# Designing a minibinder against hemolin

The target is hemolin from Obtectomera: MPKETDDRWGSVQRKARISPPDKAPPGFPSIAPPPTTMVVEVGHTATLPCQATGNPSPKVRWLWNSLPLDVASNPRYALLNDKMHGTLQIVKSEEEDHGKFECVAENSIGTEFSKPTVLYVKVLHKYTRD

The starting binder is: MESLEELKKRKLKVRYKGKEVEIPAEPFGEANLPIVLRLEGKEVDFDKVETEEDVVDVIAEVYGGEYDYWQRLGVAKIIMRQLKRALQ

In silico complex, binder last:
Amino acid sequence: MPKETDDRWGSVQRKARISPPDKAPPGFPSIAPPPTTMVVEVGHTATLPCQATGNPSPKVRWLWNSLPLDVASNPRYALLNDKMHGTLQIVKSEEEDHGKFECVAENSIGTEFSKPTVLYVKVLHKYTRD
Amino acid sequence: MESLEELKKRKLKVRYKGKEVEIPAEPFGEANLPIVLRLEGKEVDFDKVETEEDVVDVIAEVYGGEYDYWQRLGVAKIIMRQLKRALQ
């Protein structure tokens, strides 16, 4: 019987055998709750916060629709390393930026995920150009 | 020695919801890639998984005491995201 799908222990309080520890280890990454939803107009700047703490200081990366966001290859995207520690800035927002964003904070102790922010990019329908 | 860029290109074949699915390695990032790649070739079965904690239980059996709960949870959160994507 494969242990990965072990039915002998899975049906006896299947989660109780591997109880989560009460607390994360000291220094484990933490991310302040972000907005659930963000709306930006096309052409404007979206700023998605990621206020991450931890010891050692965590590195931040972003997921877009659960896939890695390659910030370095996109000139409209930047990680702001000031006081917010990994805040994502999207200048000149486009419709294609719409989606689910999560920041991921990671140090030698562990990995933490923000709650998602859904970015909606609003298009103004005043004119037929663009 | 295989570079990080080469490791990111790997895909893991696993079972989920009665199907064989591939999950990409890239979303796991530098710290979690070595951990998730230990599942490669292990015929991991997520058929009965509904939550991230279920994923933790399944991969814990493969790891056999290796990696602590928090390392497993980090990998499990990404696995669950990739499993859900694979069915869409």
């Amino acid at each position: 019987m494969p242990k990965e799908t072990d039915d002998r222990w899975g049906s006896v309080q299947r989660k109780a055998r591997i109880s989560p520890p009460d607390k994360a280890p000291p220094g484990f990454p933490s991310i302040a709750p972000p907005p659930t939803t963000m709306v930006v107009e096309v052409g404007h700047t979206a700023t998605l916060p990621c206020q991450a703490t931890g010891n050692p200081s965590p590195k931040v990366r972003w997921l877009w629709n659960s896939l890695p966001l390659d910030v370095a290859s996109n000139p409209r995207y930047a990680l702001l390393n000031d006081k917010m520690h990994g805040t994502l800035q999207i200048v000149k927002s486009e419709e294609e930026d719409h989606g689910k964003f999560e920041c991921v904070a990671e140090n030698s102790i562990g990995t933490e995920f923000s709650k998602p922010t859904v970015l909606y990019v609003k298009v103004l329908h005043k004119y037929t150009r663009d | 020695m295989e570079s990080l860029e080469e490791l990111k290109k790997r895909k893991l074949k696993v079972r989920y919801k009665g199907k064989e699915v591939e999950i990409p390695a890239e979303p796991f990032g530098e710290a979690n890639l070595p951990i998730v790649l230990r599942l490669e070739g292990k015929e991991v079965d997520f058929d009965k998984v509904e939550t991230e904690e279920d994923v933790v239980d399944v991969i814990a059996e493969v790891y056999g005491g290796e990696y602590d709960y928090w390392q497993r949870l980090g990998v499990a959160k990404i696995i669950m995201r990739q499993l859900k994507r694979a069915l869409q």

All structures and binding outcomes here are computational predictions, and none has been measured.

## Round 1

What does A31R, in the binder's second helix, do to the starting design?

Result: The design ranks higher. Alanine touches target E106 and hydrogen-bonds to it through the binder backbone. Arginine loses that bond but lies against both E106 and S108, and its length and positive charge probably suit this acidic, polar patch. The variant becomes the parent sequence, the best design so far, on which further edits are made.

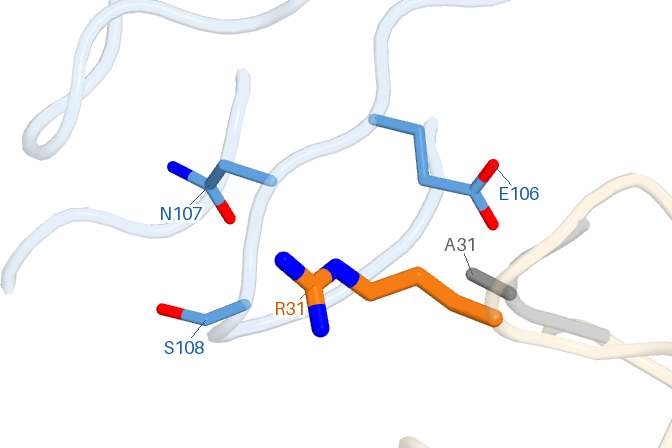
A31R near target E106, N107 and S108, with the old side chain gray, the new one orange and target residues blue. Dashes in these pictures mark polar contacts in a single prediction; the text follows the consensus of the predictions, so the two can differ.

## Round 2

How does G74D, in helix 4, compare with the parent sequence?

Result: Predicted affinity is lower, and the edit is dropped. Glycine only grazes target T111 and F113, whereas aspartate presses against G110 and T111 and hydrogen-bonds to the T111 backbone. Binder R31 also gains contacts. These additions do not explain the decline, though confining a charge in a tight space may cost more than they return.

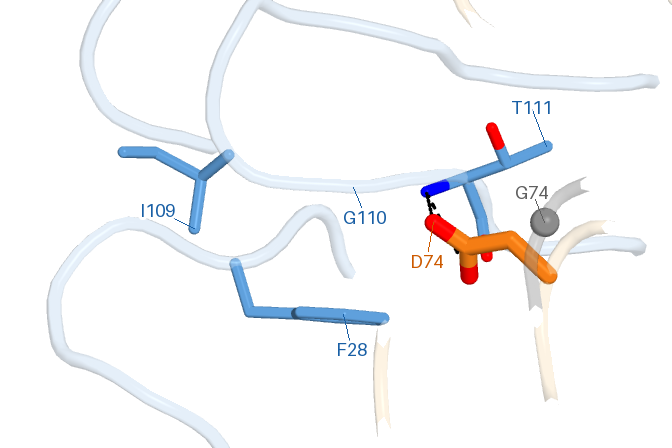
G74D with target F28, I109, G110 and T111.

## Round 3

What follows from W70H in helix 4?

Result: The modelled interface deteriorates sharply, so W70 stays. Tryptophan spreads across target P21, K23, A24, P25 and F28. Histidine loses K23 while keeping the rest. This largely nonpolar loop probably needs a broader, more hydrophobic ring than histidine offers.

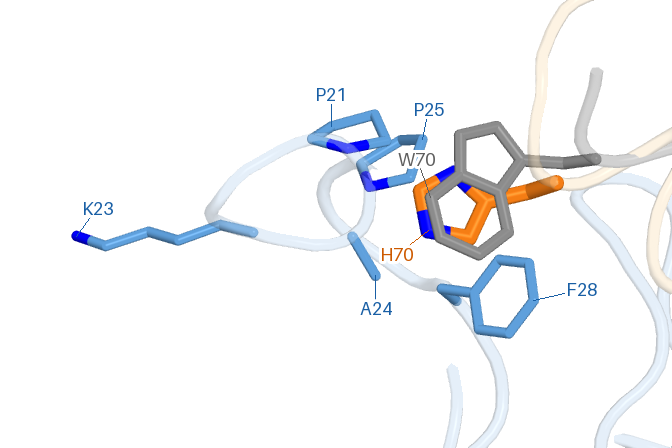
W70H with target P21, K23, A24, P25 and F28.

## Round 4

What happens with E30Q, in helix 2?

Result: The variant ranks far lower and is discarded. Glutamate only brushes target E106, and glutamine makes no lasting contact. The binder shifts: its P27 loses target R61 and P68, its R31 loses E106, and its F28 settles against R61. Since the two side chains are similar in size, the negative charge may matter indirectly.

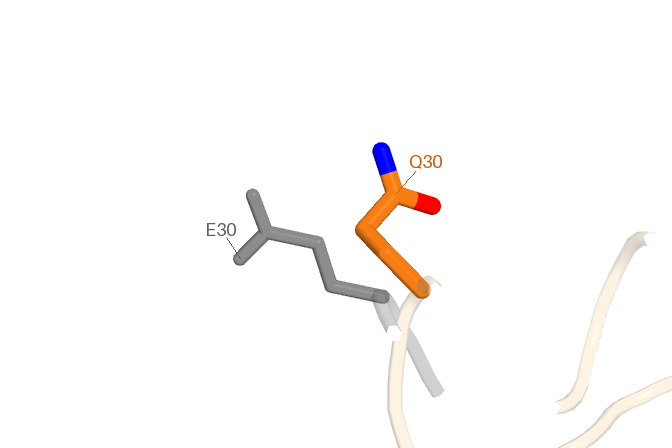
E30Q, with no target residue close enough to be drawn.

## Round 5

How do I78F, R81H, Q82K and R85Y, all in helix 4, fare together?

Result: The design ranks much lower, and the parent sequence stands. In the parent, binder I78 and R81 touch target F113, R81 forms a salt bridge with E102, Q82 hydrogen-bonds to the S66 backbone, and R85 rests on L67. The variant cannot be placed reliably on the target, so its contacts are unknown and no single edit can be blamed.

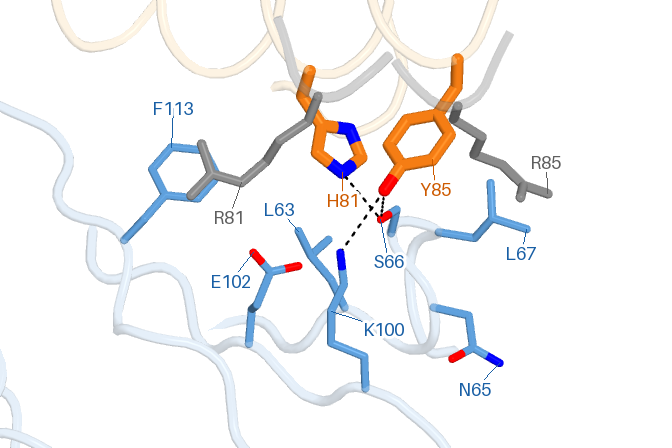
R81H and R85Y with nearby target residues, including S66, L67, E102 and F113.

## Round 6

What comes of combining E26D and G29R in the loop before helix 2, E53G in helix 3 and R81N in helix 4?

Result: The ranking falls steeply, and none of the edits is kept. In the parent sequence, binder E26 touches target P68, G29 and E53 make only marginal contacts, and R81 engages E102 and F113. No dependable binding arrangement emerges for the variant. Asparagine cannot form the salt bridge to E102, but that is just one possible cause.

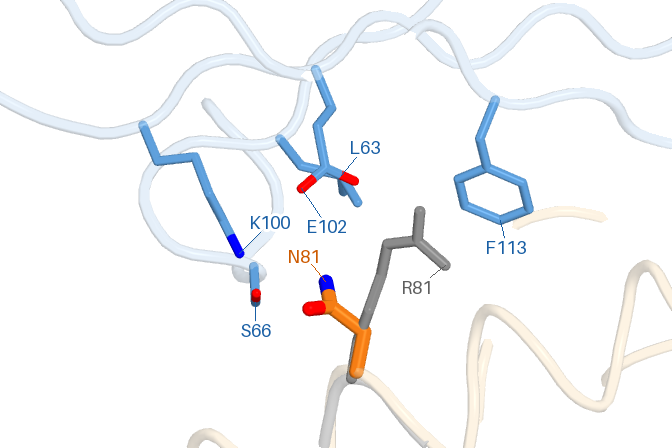
R81N, with the variant laid onto the earlier design's pose, near target L63, S66, E102 and F113.

## Round 7

What is the effect of R81M alone?

Result: The modelled interaction gets weaker, so arginine remains. Methionine keeps target F113 and adds L63 and S66, but gives up the salt bridge to E102. Binder R31 also loses S108. The extra nonpolar contact apparently cannot make up for a polar partner for E102.

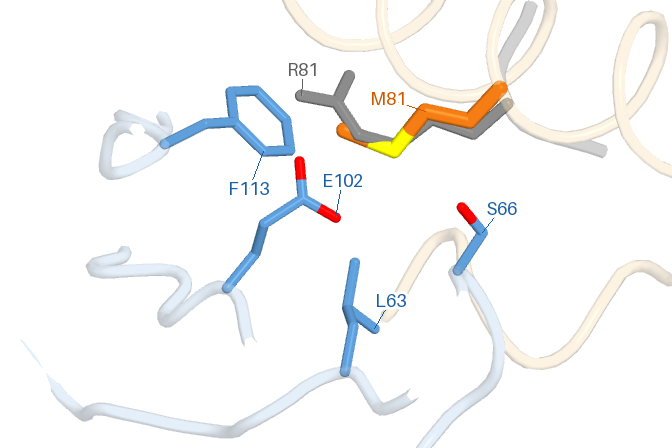
R81M with target L63, S66, E102 and F113.

## Round 8

Where does the design rank with P27K in the loop, R31I in helix 2, and R81E and Q82R in helix 4?

Result: It ranks far below the parent sequence and is set aside. The original residues contact target R61 and P68 (from binder P27), E106 and S108 (from R31), E102 and F113 (from R81) and S66 (from Q82). The variant's placement is too uncertain to interpret. Glutamate at binder position 81 could repel target E102, although this round does not isolate that effect.

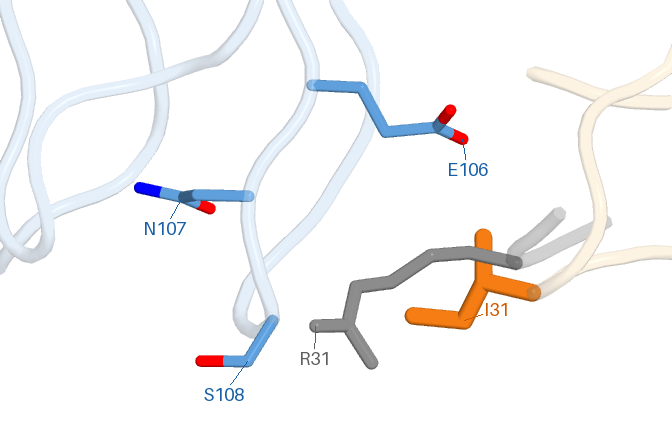
R31I, with the variant laid onto the earlier design's pose, near target E106, N107 and S108.

## Round 9

What do G29A in the loop, E30K in helix 2, and Y69E and I78M in helix 4 do as a set?

Result: Predicted affinity is much lower, and the set is dropped. Binder Y69 lies against target P20 and P21, whereas glutamate only skims I18 and P21. M78 keeps F113 and adds L63, A29 stays marginal, and K30 finds no stable partner. The binder moves, its N32 loses hydrogen bonds to target E106 and T111, and its R31 loses S108. Taking a ring away from the prolines plausibly contributes, but the edits cannot be separated.

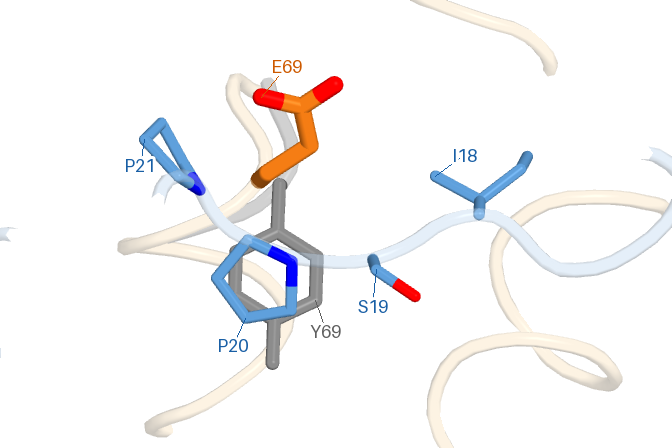
Y69E with target I18, S19, P20 and P21.

## Round 10

How does R85A, near the end of helix 4, affect the design?

Result: A large drop in rank follows, so R85 is retained. Both arginine and alanine touch target L67, and binder R31 even gains a hydrogen bond to the I109 backbone. The contacts do not account for the loss, though arginine's reach or charge may matter beside this target loop.

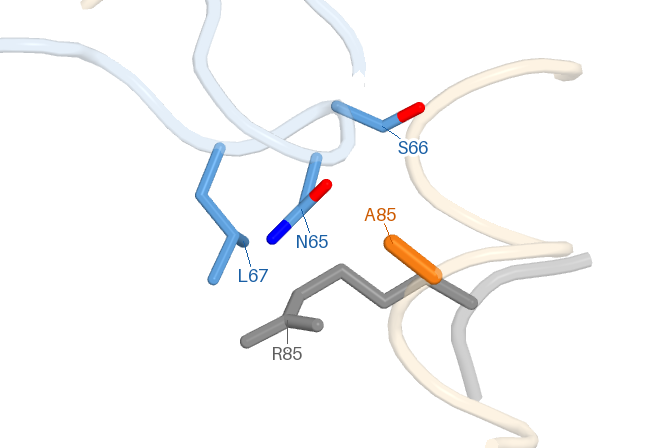
R85A with target N65, S66 and L67.

## Round 11

What changes with F28W in the binder's loop?

Result: The modelled interface deteriorates greatly, and the edit is rejected. Phenylalanine makes only glancing contact with target R61 and E106. Tryptophan reaches L63, P68 and F113, and its backbone hydrogen-bonds to R61. However, binder P27 loses R61 and P68, and binder N32 loses its bond to E106. The larger ring may gain its contacts by displacing its neighbours.

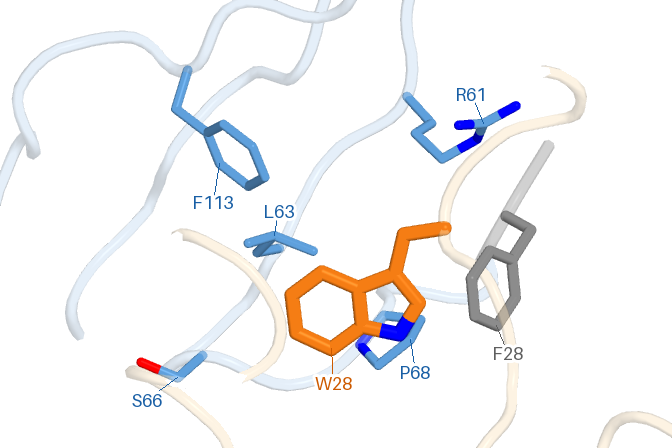
Binder F28W with target R61, L63, S66, P68 and F113.

## Round 12

What is the outcome of E30R in helix 2, E53I in helix 3, and K77L and Q82H in helix 4?

Result: The combination ranks far lower and goes no further. In the parent sequence, binder K77 forms a salt bridge with target E112 and touches F113, Q82 bonds to the S66 backbone, and E30 and E53 are peripheral. Leucine cannot make that bridge, and E30 has already proved sensitive. With no trustworthy model of the complex, the cause stays open.

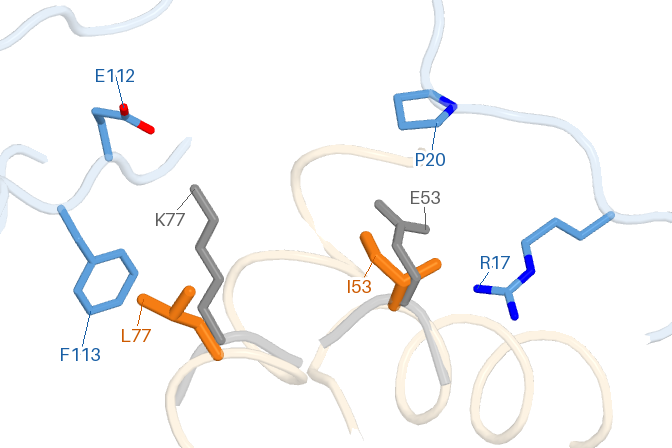
E53I and K77L, with the variant laid onto the earlier design's pose, near target R17, P20, E112 and F113.

## Round 13

What does E53F, in helix 3, do by itself?

Result: Predicted affinity is about the same, and the parent sequence is unchanged. Glutamate has only faint contact with target R17 and P20, and phenylalanine has none that persists. This position seems to contribute little to the interface.

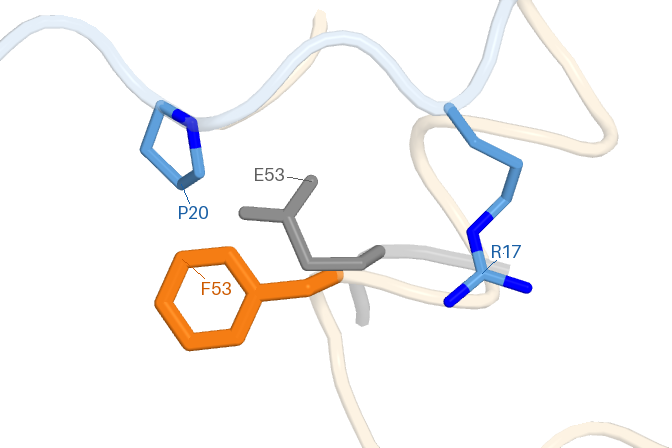
E53F with target R17 and P20.

## Round 14

How does the design respond to E26I in the loop?

Result: The modelled interaction gets much weaker, so E26 stays. Glutamate touches target P68, but isoleucine has no consistent partner. Binder F28 gains target R61, L63 and V104, while binder P27 loses R61 and P68 and binder N32 loses its bond to E106. A branched, nonpolar residue here may favor a less suitable loop arrangement.

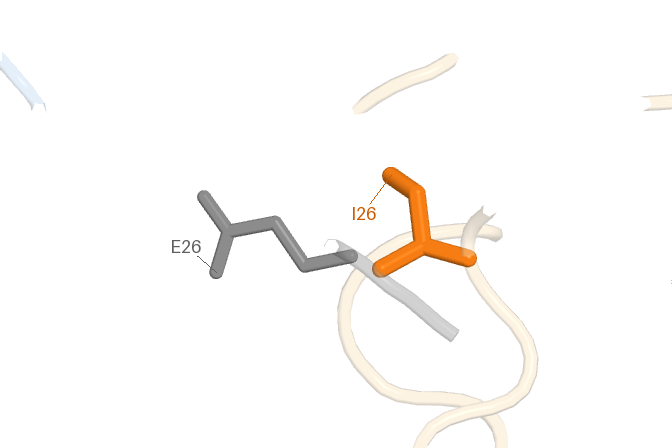
E26I, with the old binder laid onto the new pose and no target residue close enough to be drawn.

## Round 15

What happens when helix 2 carries E30A?

Result: This variant ranks much lower and is not kept. Glutamate's contact with target E106 is minimal, yet with alanine the binder has no reliable position on the target. Direct contacts do not explain this. Together with E30Q, it suggests that glutamate supports the binder's local shape or charge balance.

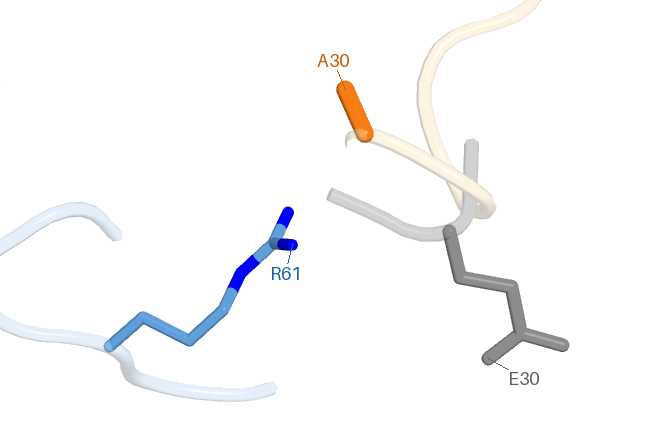
E30A with target R61.

## Round 16

How does I78W, in helix 4, compare with the parent sequence?

Result: The modelled interface improves, and this variant becomes the parent sequence. Isoleucine touches target F113, whereas tryptophan reaches P68. Binder F28 also settles onto target R61, L63 and V104. The gain comes despite binder P27 losing its bond to R61 and binder R31 and N32 losing contacts with E106. The large ring probably fills this partly hydrophobic face more fully.

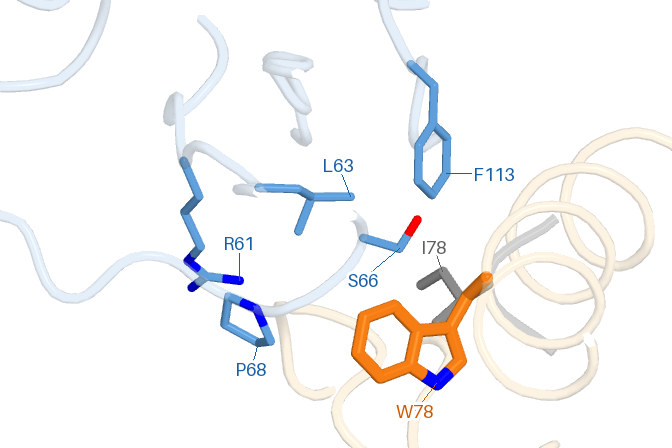
I78W with target R61, L63, S66, P68 and F113.

## Round 17

What is the joint effect of the loop edits P27F and V44I, Y63L in helix 3 and V75A in helix 4?

Result: Predicted affinity is higher, and all four edits enter the parent sequence. Binder P27 by now only grazes target E106, but phenylalanine lies against L67 and P68 and hydrogen-bonds to R61 through its backbone. Binder R31 regains E106 and W78 gains R61, while binder F28 loses target R61, L63 and V104. The other edited positions have no lasting target contact before or after. P27F is the visible interface change, but the others could act through the fold, so the credit belongs to the group.

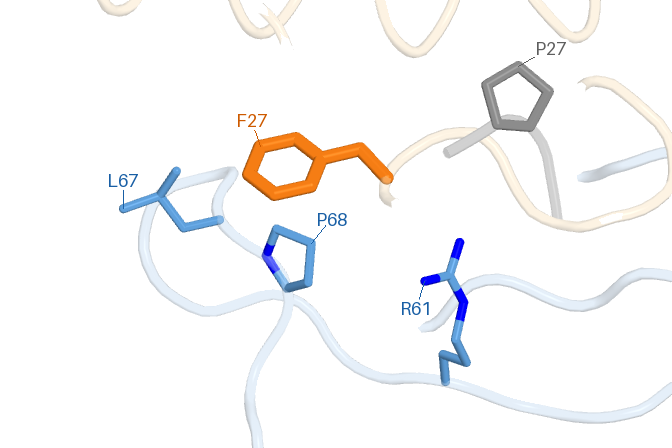
P27F, with the old binder laid onto the new pose, near target R61, L67 and P68.

## Round 18

What does R81H do on its own in this parent sequence?

Result: The ranking is essentially unchanged, and R81 stays. Histidine replaces the salt bridge to target E102 with a hydrogen bond, keeps F113 and adds L63 and S66. Elsewhere, small gains accompany the loss of binder R31's backbone bond to E106 and of W78's contact with P68. Set beside R81M, this suggests that a polar link to E102 matters, even if it is not a salt bridge.

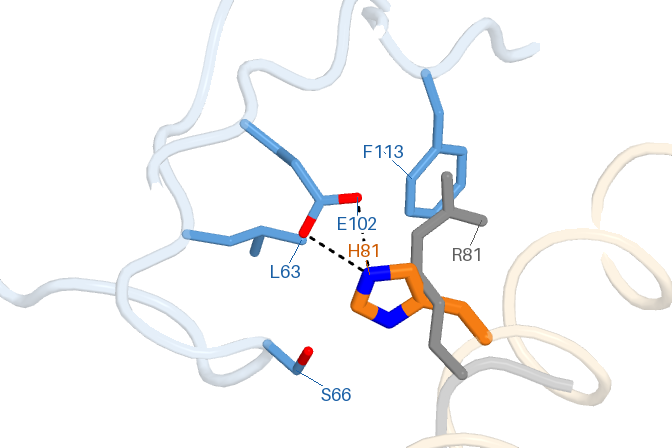
R81H with target L63, S66, E102 and F113.

## Round 19

How does R31N, in helix 2, fare?

Result: The modelled interaction gets weaker, so R31 is kept. Arginine lies along target E106, I109 and G110, bonds to E106 through its own backbone, and hydrogen-bonds to the backbones of S108 and I109. Asparagine only touches S108 and bonds to the N107 backbone. Like alanine, it is probably too short to span this turn.

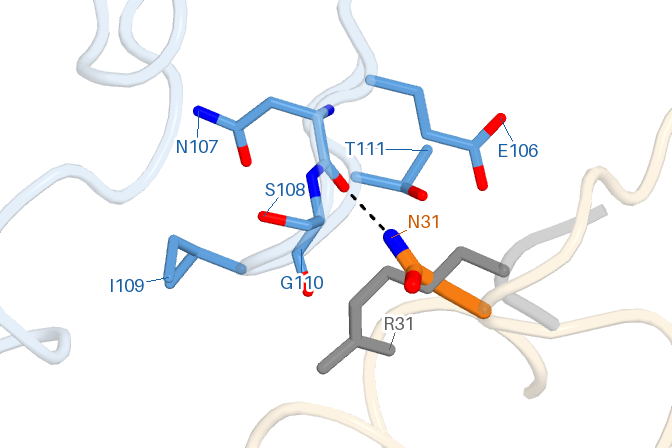
R31N with target E106, N107, S108, I109, G110 and T111.

## What hemolin wants from a binder

The best design overall comes from round 17 and carries P27F, A31R, V44I, Y63L, V75A and I78W. It ranks far higher than the start, and its interface is predicted with confidence.

Its sequence is: MESLEELKKRKLKVRYKGKEVEIPAEFFGERNLPIVLRLEGKEIDFDKVETEEDVVDVIAEVLGGEYDYWQRLGAAKWIMRQLKRALQ

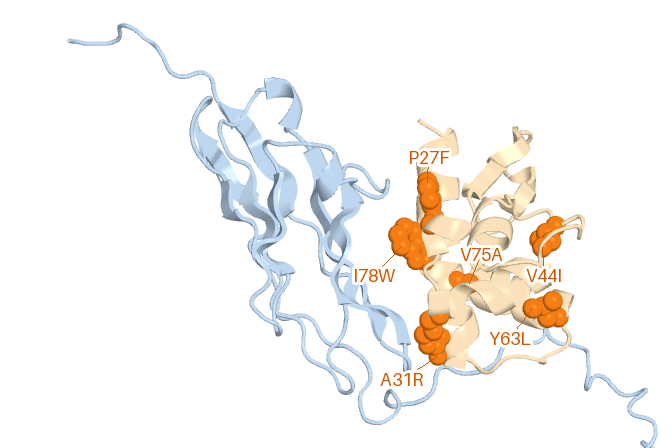
The final complex, with the target pale blue, the binder pale orange and side chains that differ from the start as orange spheres.

The predictions favor large aromatic side chains over the target's nonpolar patches. Binder W70 covers the proline-rich loop around target P21 and P25, with Y69 beside it on P20 and P21. Binder W78 ends up against target R61, L63, P68, V104 and F113. Binder F27 meets L67 and P68, though its benefit is never tested alone.

Around these rings, the predictions favor polar partners. Binder position 31 suits a long arginine along the target's E106 to G110 stretch, while binder N32 bonds to E106 and T111. Position 81 suits arginine or histidine, either of which can bond to target E102. Binder Q82 and R85 hold the target's N65 to L67 loop, K77 rests on F113, and D54 and D57 form salt bridges with target R17.

In the binder, the predictions argue against shrinking W70, R31 or R85, putting aspartate at 74 or methionine at 81, and enlarging F28 to tryptophan. They also favor keeping E26 and E30, whose importance is much greater than their direct contacts suggest. Added contacts alone are a poor guide, since several variants gain them and still rank lower.